Designing a minibinder for Campylobacter jejuni FliW

The target is the flagellar assembly factor FliW from Campylobacter jejuni.

Target sequence: MTLAVKCPILGFEETKNMEFSTIDEVFVRLKSLDGKDFSFVLINPYLIRPDYEFDIPTYYQELLSLTPESNMKIFNIVAIAKSIEESTVNFLAPVVINLDNNTMVQVILDTVNYPDFFQADQIANYIKK

Starting binder sequence: MSKEEKRKVASEIAKSQLKQKEFYDPDNPRSLKLYGRFIALIIEQELELDDDEFDEKFKDLAEDLNKIENVDEKVKAMDKFIENL

Predicted starting complex, target first:
């Protein structure tokens, strides 16, 4: 399905439309449809970090036309490296999707409010004992 | 790259990741859920596989991994996935 990008993605500011596809219950893809040619692999954060929670700033909510009844999904970009140990998840900048109107934003969270959310958090920390 | 070369590189990647026993823990539900999926994604990236073709094979692997609780059997599912690259 096609999602409209409602706020510029850092480093990819010319991309206005992305193709969303579900790989499986854990991973999804976002592929650019305009601007630079790129794609993201994203993870469902609640499968690895069950306490992952944040308030979406109001201006992002307005851009997405979010209501309490909206069919909203949250995913986090994964940087796949040469090993699981080197691979990271961006918990500081979640992707928020409103499936009722097919819109998306990358939310940039304030590090003062979320000091334990890191842009490049090692995913291995969440799958080790 | 030939099918045999892809299989060889994929096997080397999987072997390297399997040396890390902390990802190979039958008592950790996150390890069991994510283990093979992540190795497959590393293989996709390192071999520069086509996303559409990869996602079809990934879905088959994920279905196999969902049915298997035993970690040694998950390794066999990875071997099957690699053979079909």
């Amino acid at each position: 399905m096609t999602l409209a990008v409602k706020c510029p993605i850092l480093g990819f500011e010319e991309t206005k439309n992305m193709e969303f596809s579900t790989i499986d219950e854990v991973f999804v893809r976002l592929k650019s449809l305009d601007g630079k040619d790129f794609s993201f692999v994203l993870i469902n954060p609640y499968l690895i970090r069950p306490d992952y929670e944040f308030d979406i700033p109001t201006y992002y909510q307005e851009l997405l036309s979010l209501t309490p009844e909206s069919n909203m999904k949250i995913f986090n970009i994964v940087a796949i490296a040469k090993s699981i140990e080197e691979s990271t998840v961006n918990f500081l900048a979640p992707v928020v999707i409103n499936l009722d109107n097919n819109t998306m934003v990358q939310v940039i969270l304030d590090t003062v409010n979320y000091p334990d959310f890191f842009q490049a958090d090692q995913i291995a920390n969440y799958i080790k004992k | 790259m030939s099918k045999e070369e892809k299989r060889k590189v994929a096997s080397e990647i999987a072997k390297s990741q399997l040396k890390q026993k902390e990802f190979y823990d039958p008592d950790n539900p996150r390890s069991l859920k994510l283990y093979g999926r992540f190795i497959a994604l590393i293989i996709e990236q390192e071999l520069e596989l086509d996303d559409d073709e990869f996602d079809e094979k990934f879905k088959d692997l994920a279905e196999d991994l969902n049915k298997i609780e035993n970690v040694d059997e998950k390794v066999k599912a990875m071997d099957k996935f690699i053979e079909n690259l």

All structures and binding effects described here are computed, and none has been measured.

1. What does L34G do to the starting design, our current lead? In the binder's second helix, L34 rests against the target's I48 and I127. Predicted affinity is much lower, and no reliable binding pose emerges. Glycine probably leaves a hydrophobic gap and may also loosen the helix.

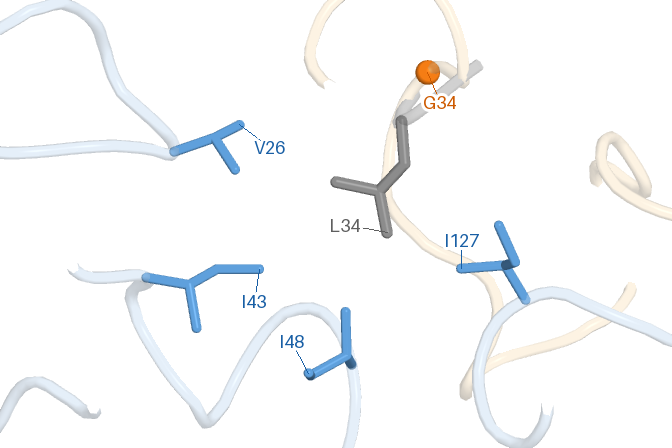
L34G overlaid on the earlier pose, with the old side chain in gray, the new residue in orange and target V26, I43, I48 and I127 in blue. Only one of the repeated predictions is pictured each time, with dashes for its possible hydrogen bonds; the text follows the consensus of the predictions, so the two can differ.

2. How does a charge reversal, E46R, fare? E46, also in helix 2, lies against the target's K82. The variant has far lower predicted affinity. The arginine only grazes K82, and a likely reason is that a positive side chain now faces a positive target residue.

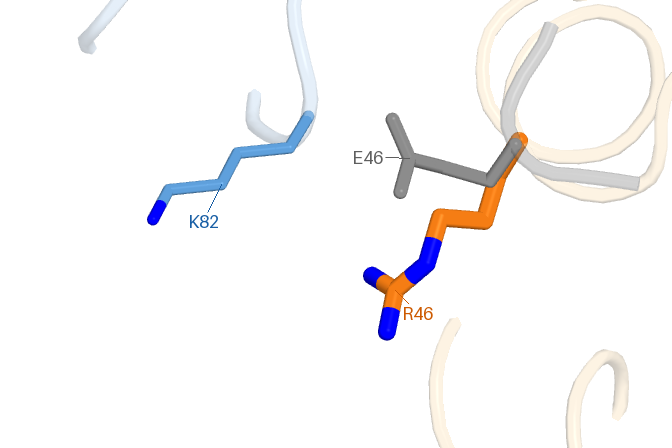
E46R with target K82.

3. What follows from R30V+D51W? In helix 2, R30 touches the target's I48 and I127 and hydrogen-bonds to the I48 backbone. In helix 3, D51 forms a salt bridge with target R29. Predicted affinity is much lower, with no dependable pose. Neither new side chain can reproduce the old polar interaction, but their effects cannot be separated.

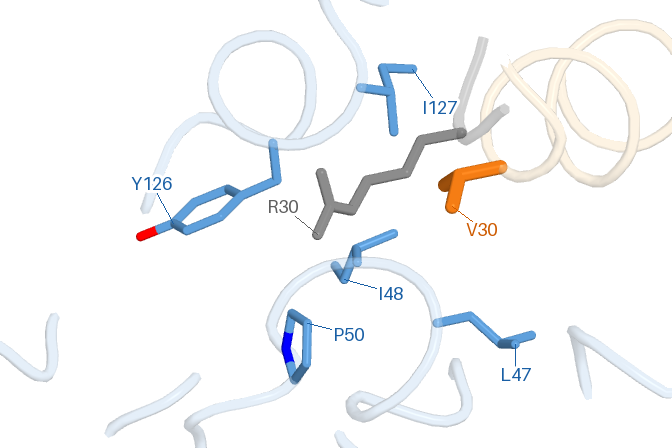
R30V with target L47, I48, P50, Y126 and I127.

4. What happens with F38R? From the middle of helix 2, F38 contacts the target's F27, V78, I80, I84, S87 and I123. The result is far lower predicted affinity and an uncertain pose. This pocket is mostly hydrophobic, so burying a charge in it is probably costly.

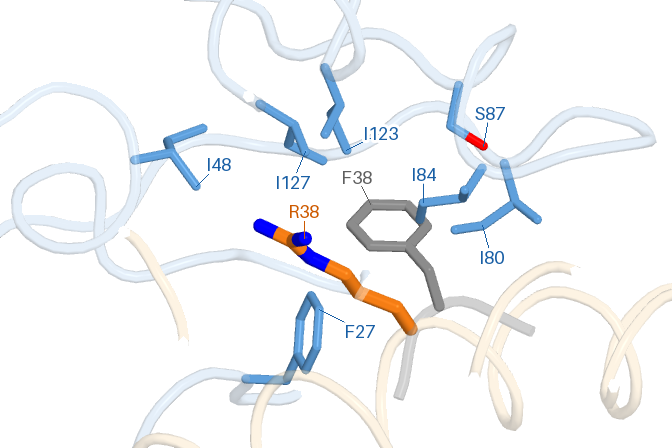
F38R among target F27, I48, I80, I84, S87, I123 and I127.

5. How does L41E+D55M compare? L41 in helix 2 sits against the target's F27, V41 and I80, while D55 in helix 3 touches target I23 and pairs with R29. Predicted affinity is much lower, and the binder cannot be placed reliably. A charge on a hydrophobic patch, a missing salt bridge or both could be responsible.

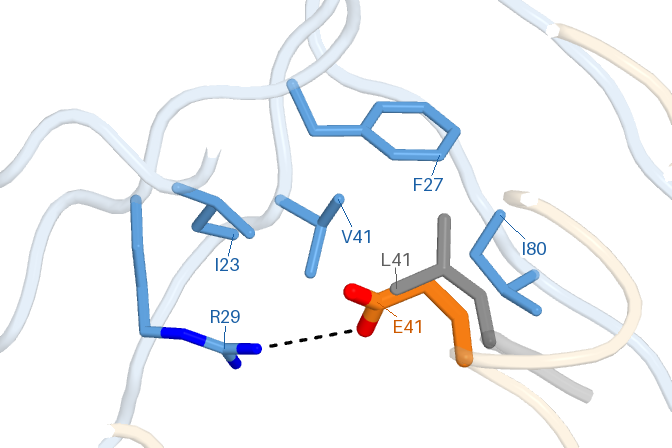
L41E with target I23, F27, R29, V41 and I80.

6. What is the effect of D55E alone? This lengthens the acid that meets the target's I23 and R29 by one carbon. Predicted affinity is far lower. E55 keeps the salt bridge but no longer packs against either residue, and binder R30 and L34 lose their packing on target I48. The longer side chain may shift how the binder sits, which suggests that reach matters as well as charge.

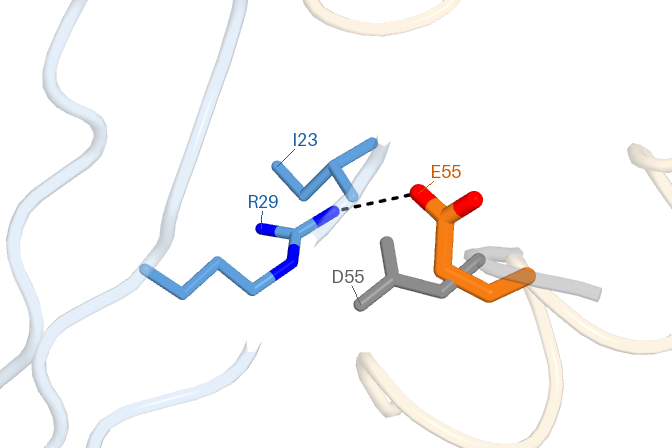
D55E with target I23 and R29.

7. Where does E22L+K59E leave the design? The binder's loop residue E22 forms a salt bridge with target K128, though it also lies near the like-charged E85. K59 in helix 3 just brushes target I23. The pair gives lower predicted affinity. L22 makes only glancing contact with K128, and E59 has no lasting partner. The lost salt bridge may contribute, but neither edit is tested alone.

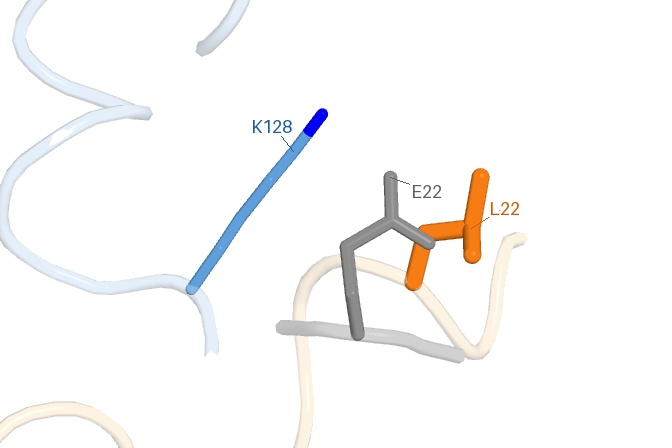
E22L with target K128.

8. What does an added hydroxyl, F38Y, do? F38 fills the pocket that includes the target's F27, I80, I84 and I123. Predicted affinity is much lower, and no trustworthy pose is found. The pocket probably lacks the room or the hydrogen-bond partner for a polar tip on a rigid ring.

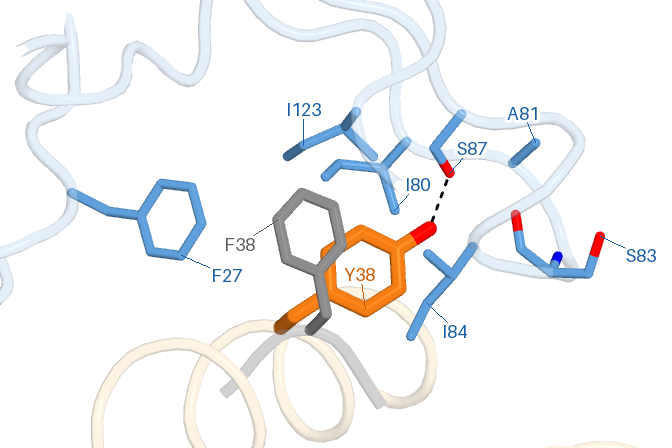
F38Y among target F27, I80, A81, S83, I84, S87 and I123.

9. How does S31L+N66Q turn out? S31 in helix 2 lightly touches the target's I127, and N66 in helix 3 lightly touches target E25. Predicted affinity is lower. L31 packs against I127 and Q66 drifts out of contact, while binder R30 gains contacts with target L47 and loses its packing on I48. These exchanges do not clearly explain the result, but new hydrophobic contact evidently guarantees no gain.

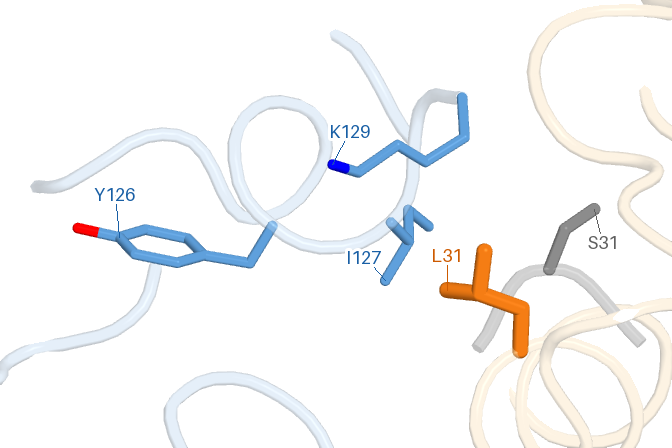
S31L with target Y126, I127 and K129.

10. What comes of F23M+D27E in the binder's loop? F23 lies against the target's I84, A124, I127 and K128, and D27 forms a salt bridge with target K129. Predicted affinity is about the same, so the current lead stays. M23 touches I84, E85 and K128, E27 has no steady partner, and binder E22 loses its bridge to K128. The loop seems to tolerate rearrangement, which also casts doubt on that bridge as the explanation for variant 7.

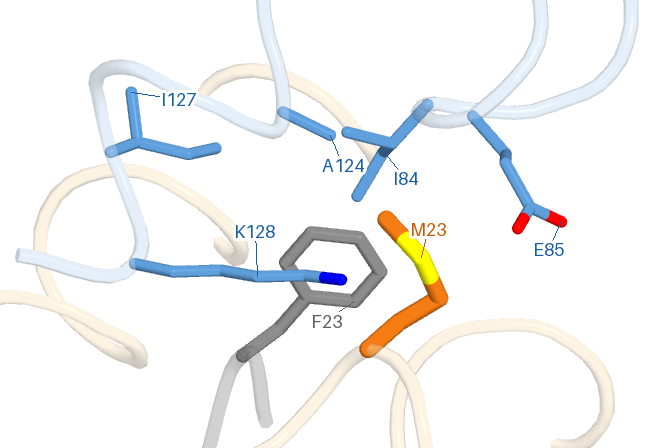
F23M with target I84, E85, A124, I127 and K128.

11. What does Q45E change? In helix 2, Q45 rests on the target's I80 and hydrogen-bonds to its backbone. Predicted affinity is higher, and this variant becomes the current lead. E45 gives up the hydrogen bond and only skims I80, but binder F38 now reaches target I127 and binder D51 packs against target K31. The acid may suit the nearby target K82 or let the binder settle differently, though the contacts do not establish why it helps.

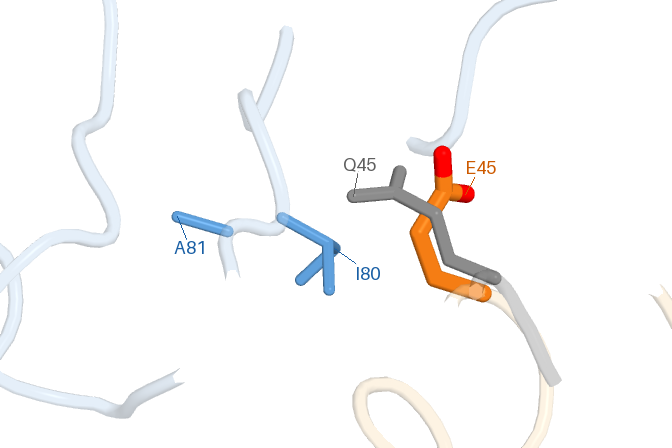
Q45E with target I80 and A81.

12. With Q45E carried forward, how does E22D+I39P do? In the current lead, loop residue E22 sits near the target's like-charged E85, and I39 in helix 2 grazes target I84. The variant shows much lower predicted affinity and no reliable pose. Proline could disrupt the main binding helix, although the shorter acid may also play a part.

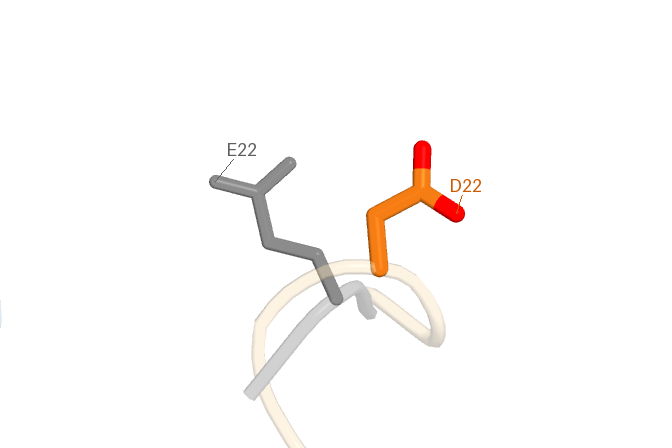
E22D overlaid on the earlier pose, with no target residue near enough to draw.

13. What about D51L+D55P in helix 3? D51 now forms salt bridges with the target's R29 and K31, and D55 pairs with R29 and touches target I23. Predicted affinity is far lower, with the pose left uncertain. Removing both acids and putting proline in a helix are each plausible causes.

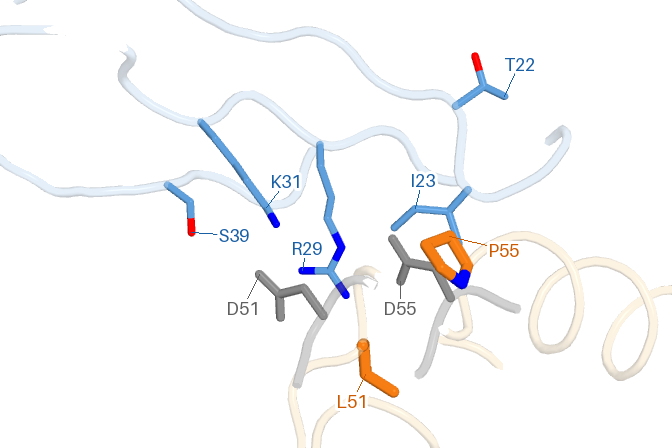
D51L+D55P overlaid on the earlier pose, with target T22, I23, R29, K31 and S39.

14. How does I39W+F54D perform? I39 makes slight contact with the target's I84, as F54 in helix 3 does with target R29. Much lower affinity is predicted, and no convincing pose forms. Such light contacts explain little. Tryptophan may crowd its neighbors, or aspartate may weaken the binder's own hydrophobic packing.

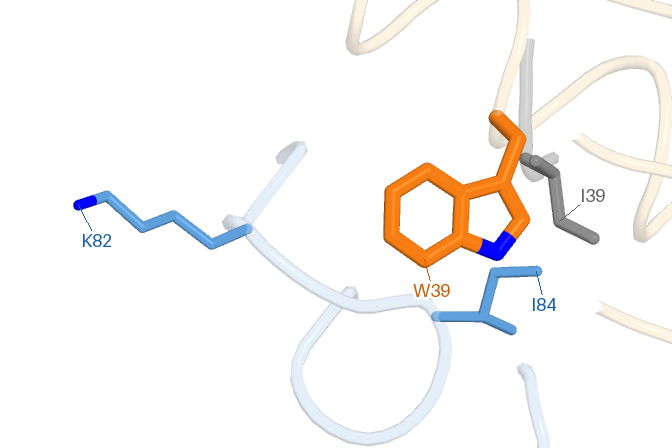
I39W with target K82 and I84.

15. What results from F38S+L41F? In the current lead, F38 contacts the target's F27, I43, I80, I84, I123 and I127, and L41 shares F27 and I80. Predicted affinity is far lower, and the binder has no dependable placement. Serine probably leaves the pocket underfilled, and a ring one turn along may fail to compensate or may itself clash.

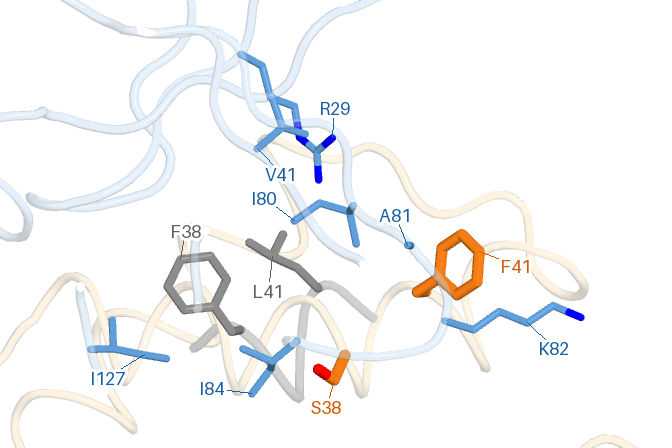
F38S+L41F overlaid on the earlier pose, with target R29, V41, I80, A81, K82, I84 and I127.

16. What happens with I42S+E44T in helix 2? I42 covers the target's K82, S83 and I84, and E44 forms a salt bridge with target R29. This pair has much lower predicted affinity and no reliable pose. Lost packing, lost charge pairing and a weaker tendency to form a helix could all contribute.

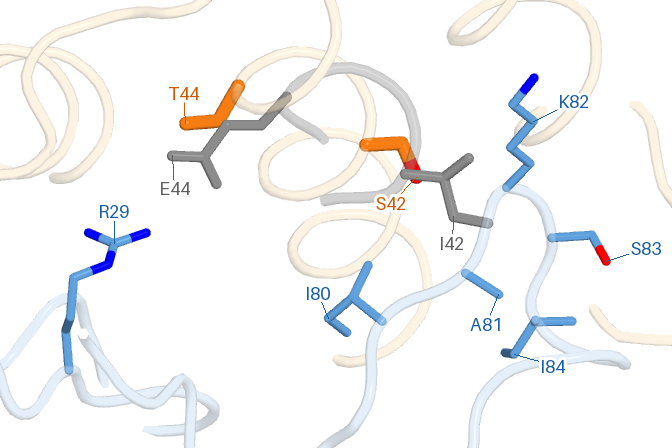
I42S+E44T with target R29, I80, A81, K82, S83 and I84.

17. How does F38M+K74L fare? F38 occupies the hydrophobic pocket around the target's F27 and I84, while K74 in helix 4 has no lasting target contact. Predicted affinity is much higher, and both edits join Q45E in the current lead. M38 packs against target F27, I80, I84 and I123. Binder L34 regains target I48, and binder S31 hydrogen-bonds to the target's I127 backbone. Methionine is nonpolar and flexible, so it may fit where arginine, tyrosine and serine appear not to. L74 stays off the target but could affect the binder's fold, so neither edit can take sole credit.

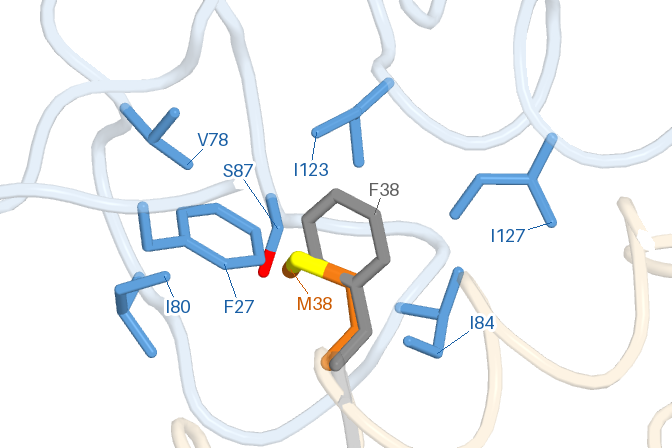
F38M among target F27, V78, I80, I84, S87, I123 and I127.

18. What does D51Q do? In the current lead, D51 packs against the target's R29 and forms a salt bridge with it. Predicted affinity is essentially unchanged, and the edit is not kept. Q51 still lies against R29 and adds a hydrogen bond to target S39, which may offset the lost bridge. This position apparently does not need a charge.

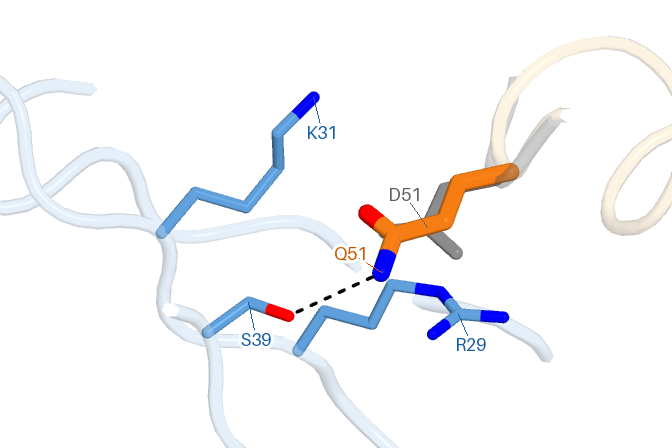
D51Q with target R29, K31 and S39.

The best design overall is variant 17, which carries F38M+Q45E+K74L. Its predicted affinity is much higher than that of the starting design, and its interface is modelled with confidence.

Final binder sequence: MSKEEKRKVASEIAKSQLKQKEFYDPDNPRSLKLYGRMIALIIEEELELDDDEFDEKFKDLAEDLNKIENVDELVKAMDKFIENL

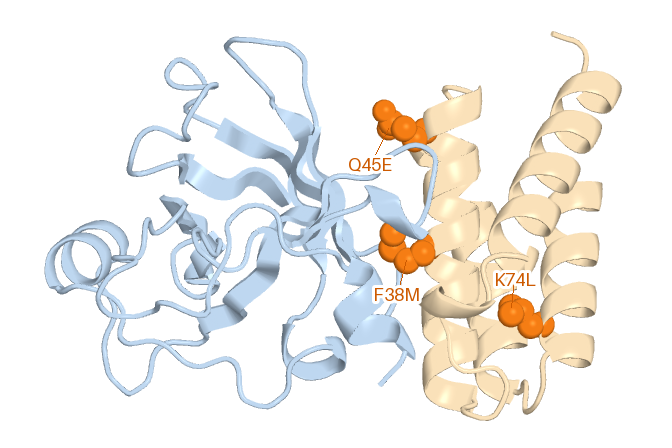
The final complex, with the target in pale blue, the binder in pale orange and side chains that differ from the start as orange spheres.

For this target, the predictions favor a binder whose second helix lays nonpolar side chains across the target's F27, I48, I80, I84, I123 and I127. Binder L34, M38, L41 and I42 carry this patch. Position 38 appears to need a sizable, fully nonpolar side chain, with methionine, tested alongside K74L, in the best design.

Around the patch, the predictions favor acids near the target's basic residues: binder E44 and D55 at R29, E46 at K82, and E45 close by. Position 55 prefers aspartate to glutamate, whereas 51 accepts glutamine as well as aspartate. Binder R37 pairs with target D24 and E25, and R30 bonds to the target backbone, though R37 is never varied and R30 never alone. The binder's loop at 23 and 27 seems more forgiving.

The predictions argue against glycine at 34, a charge or hydroxyl at 38 and arginine at 46. On the weaker evidence of paired edits, they also disfavor small or charged residues elsewhere in the hydrophobic patch, and proline within the binding helices.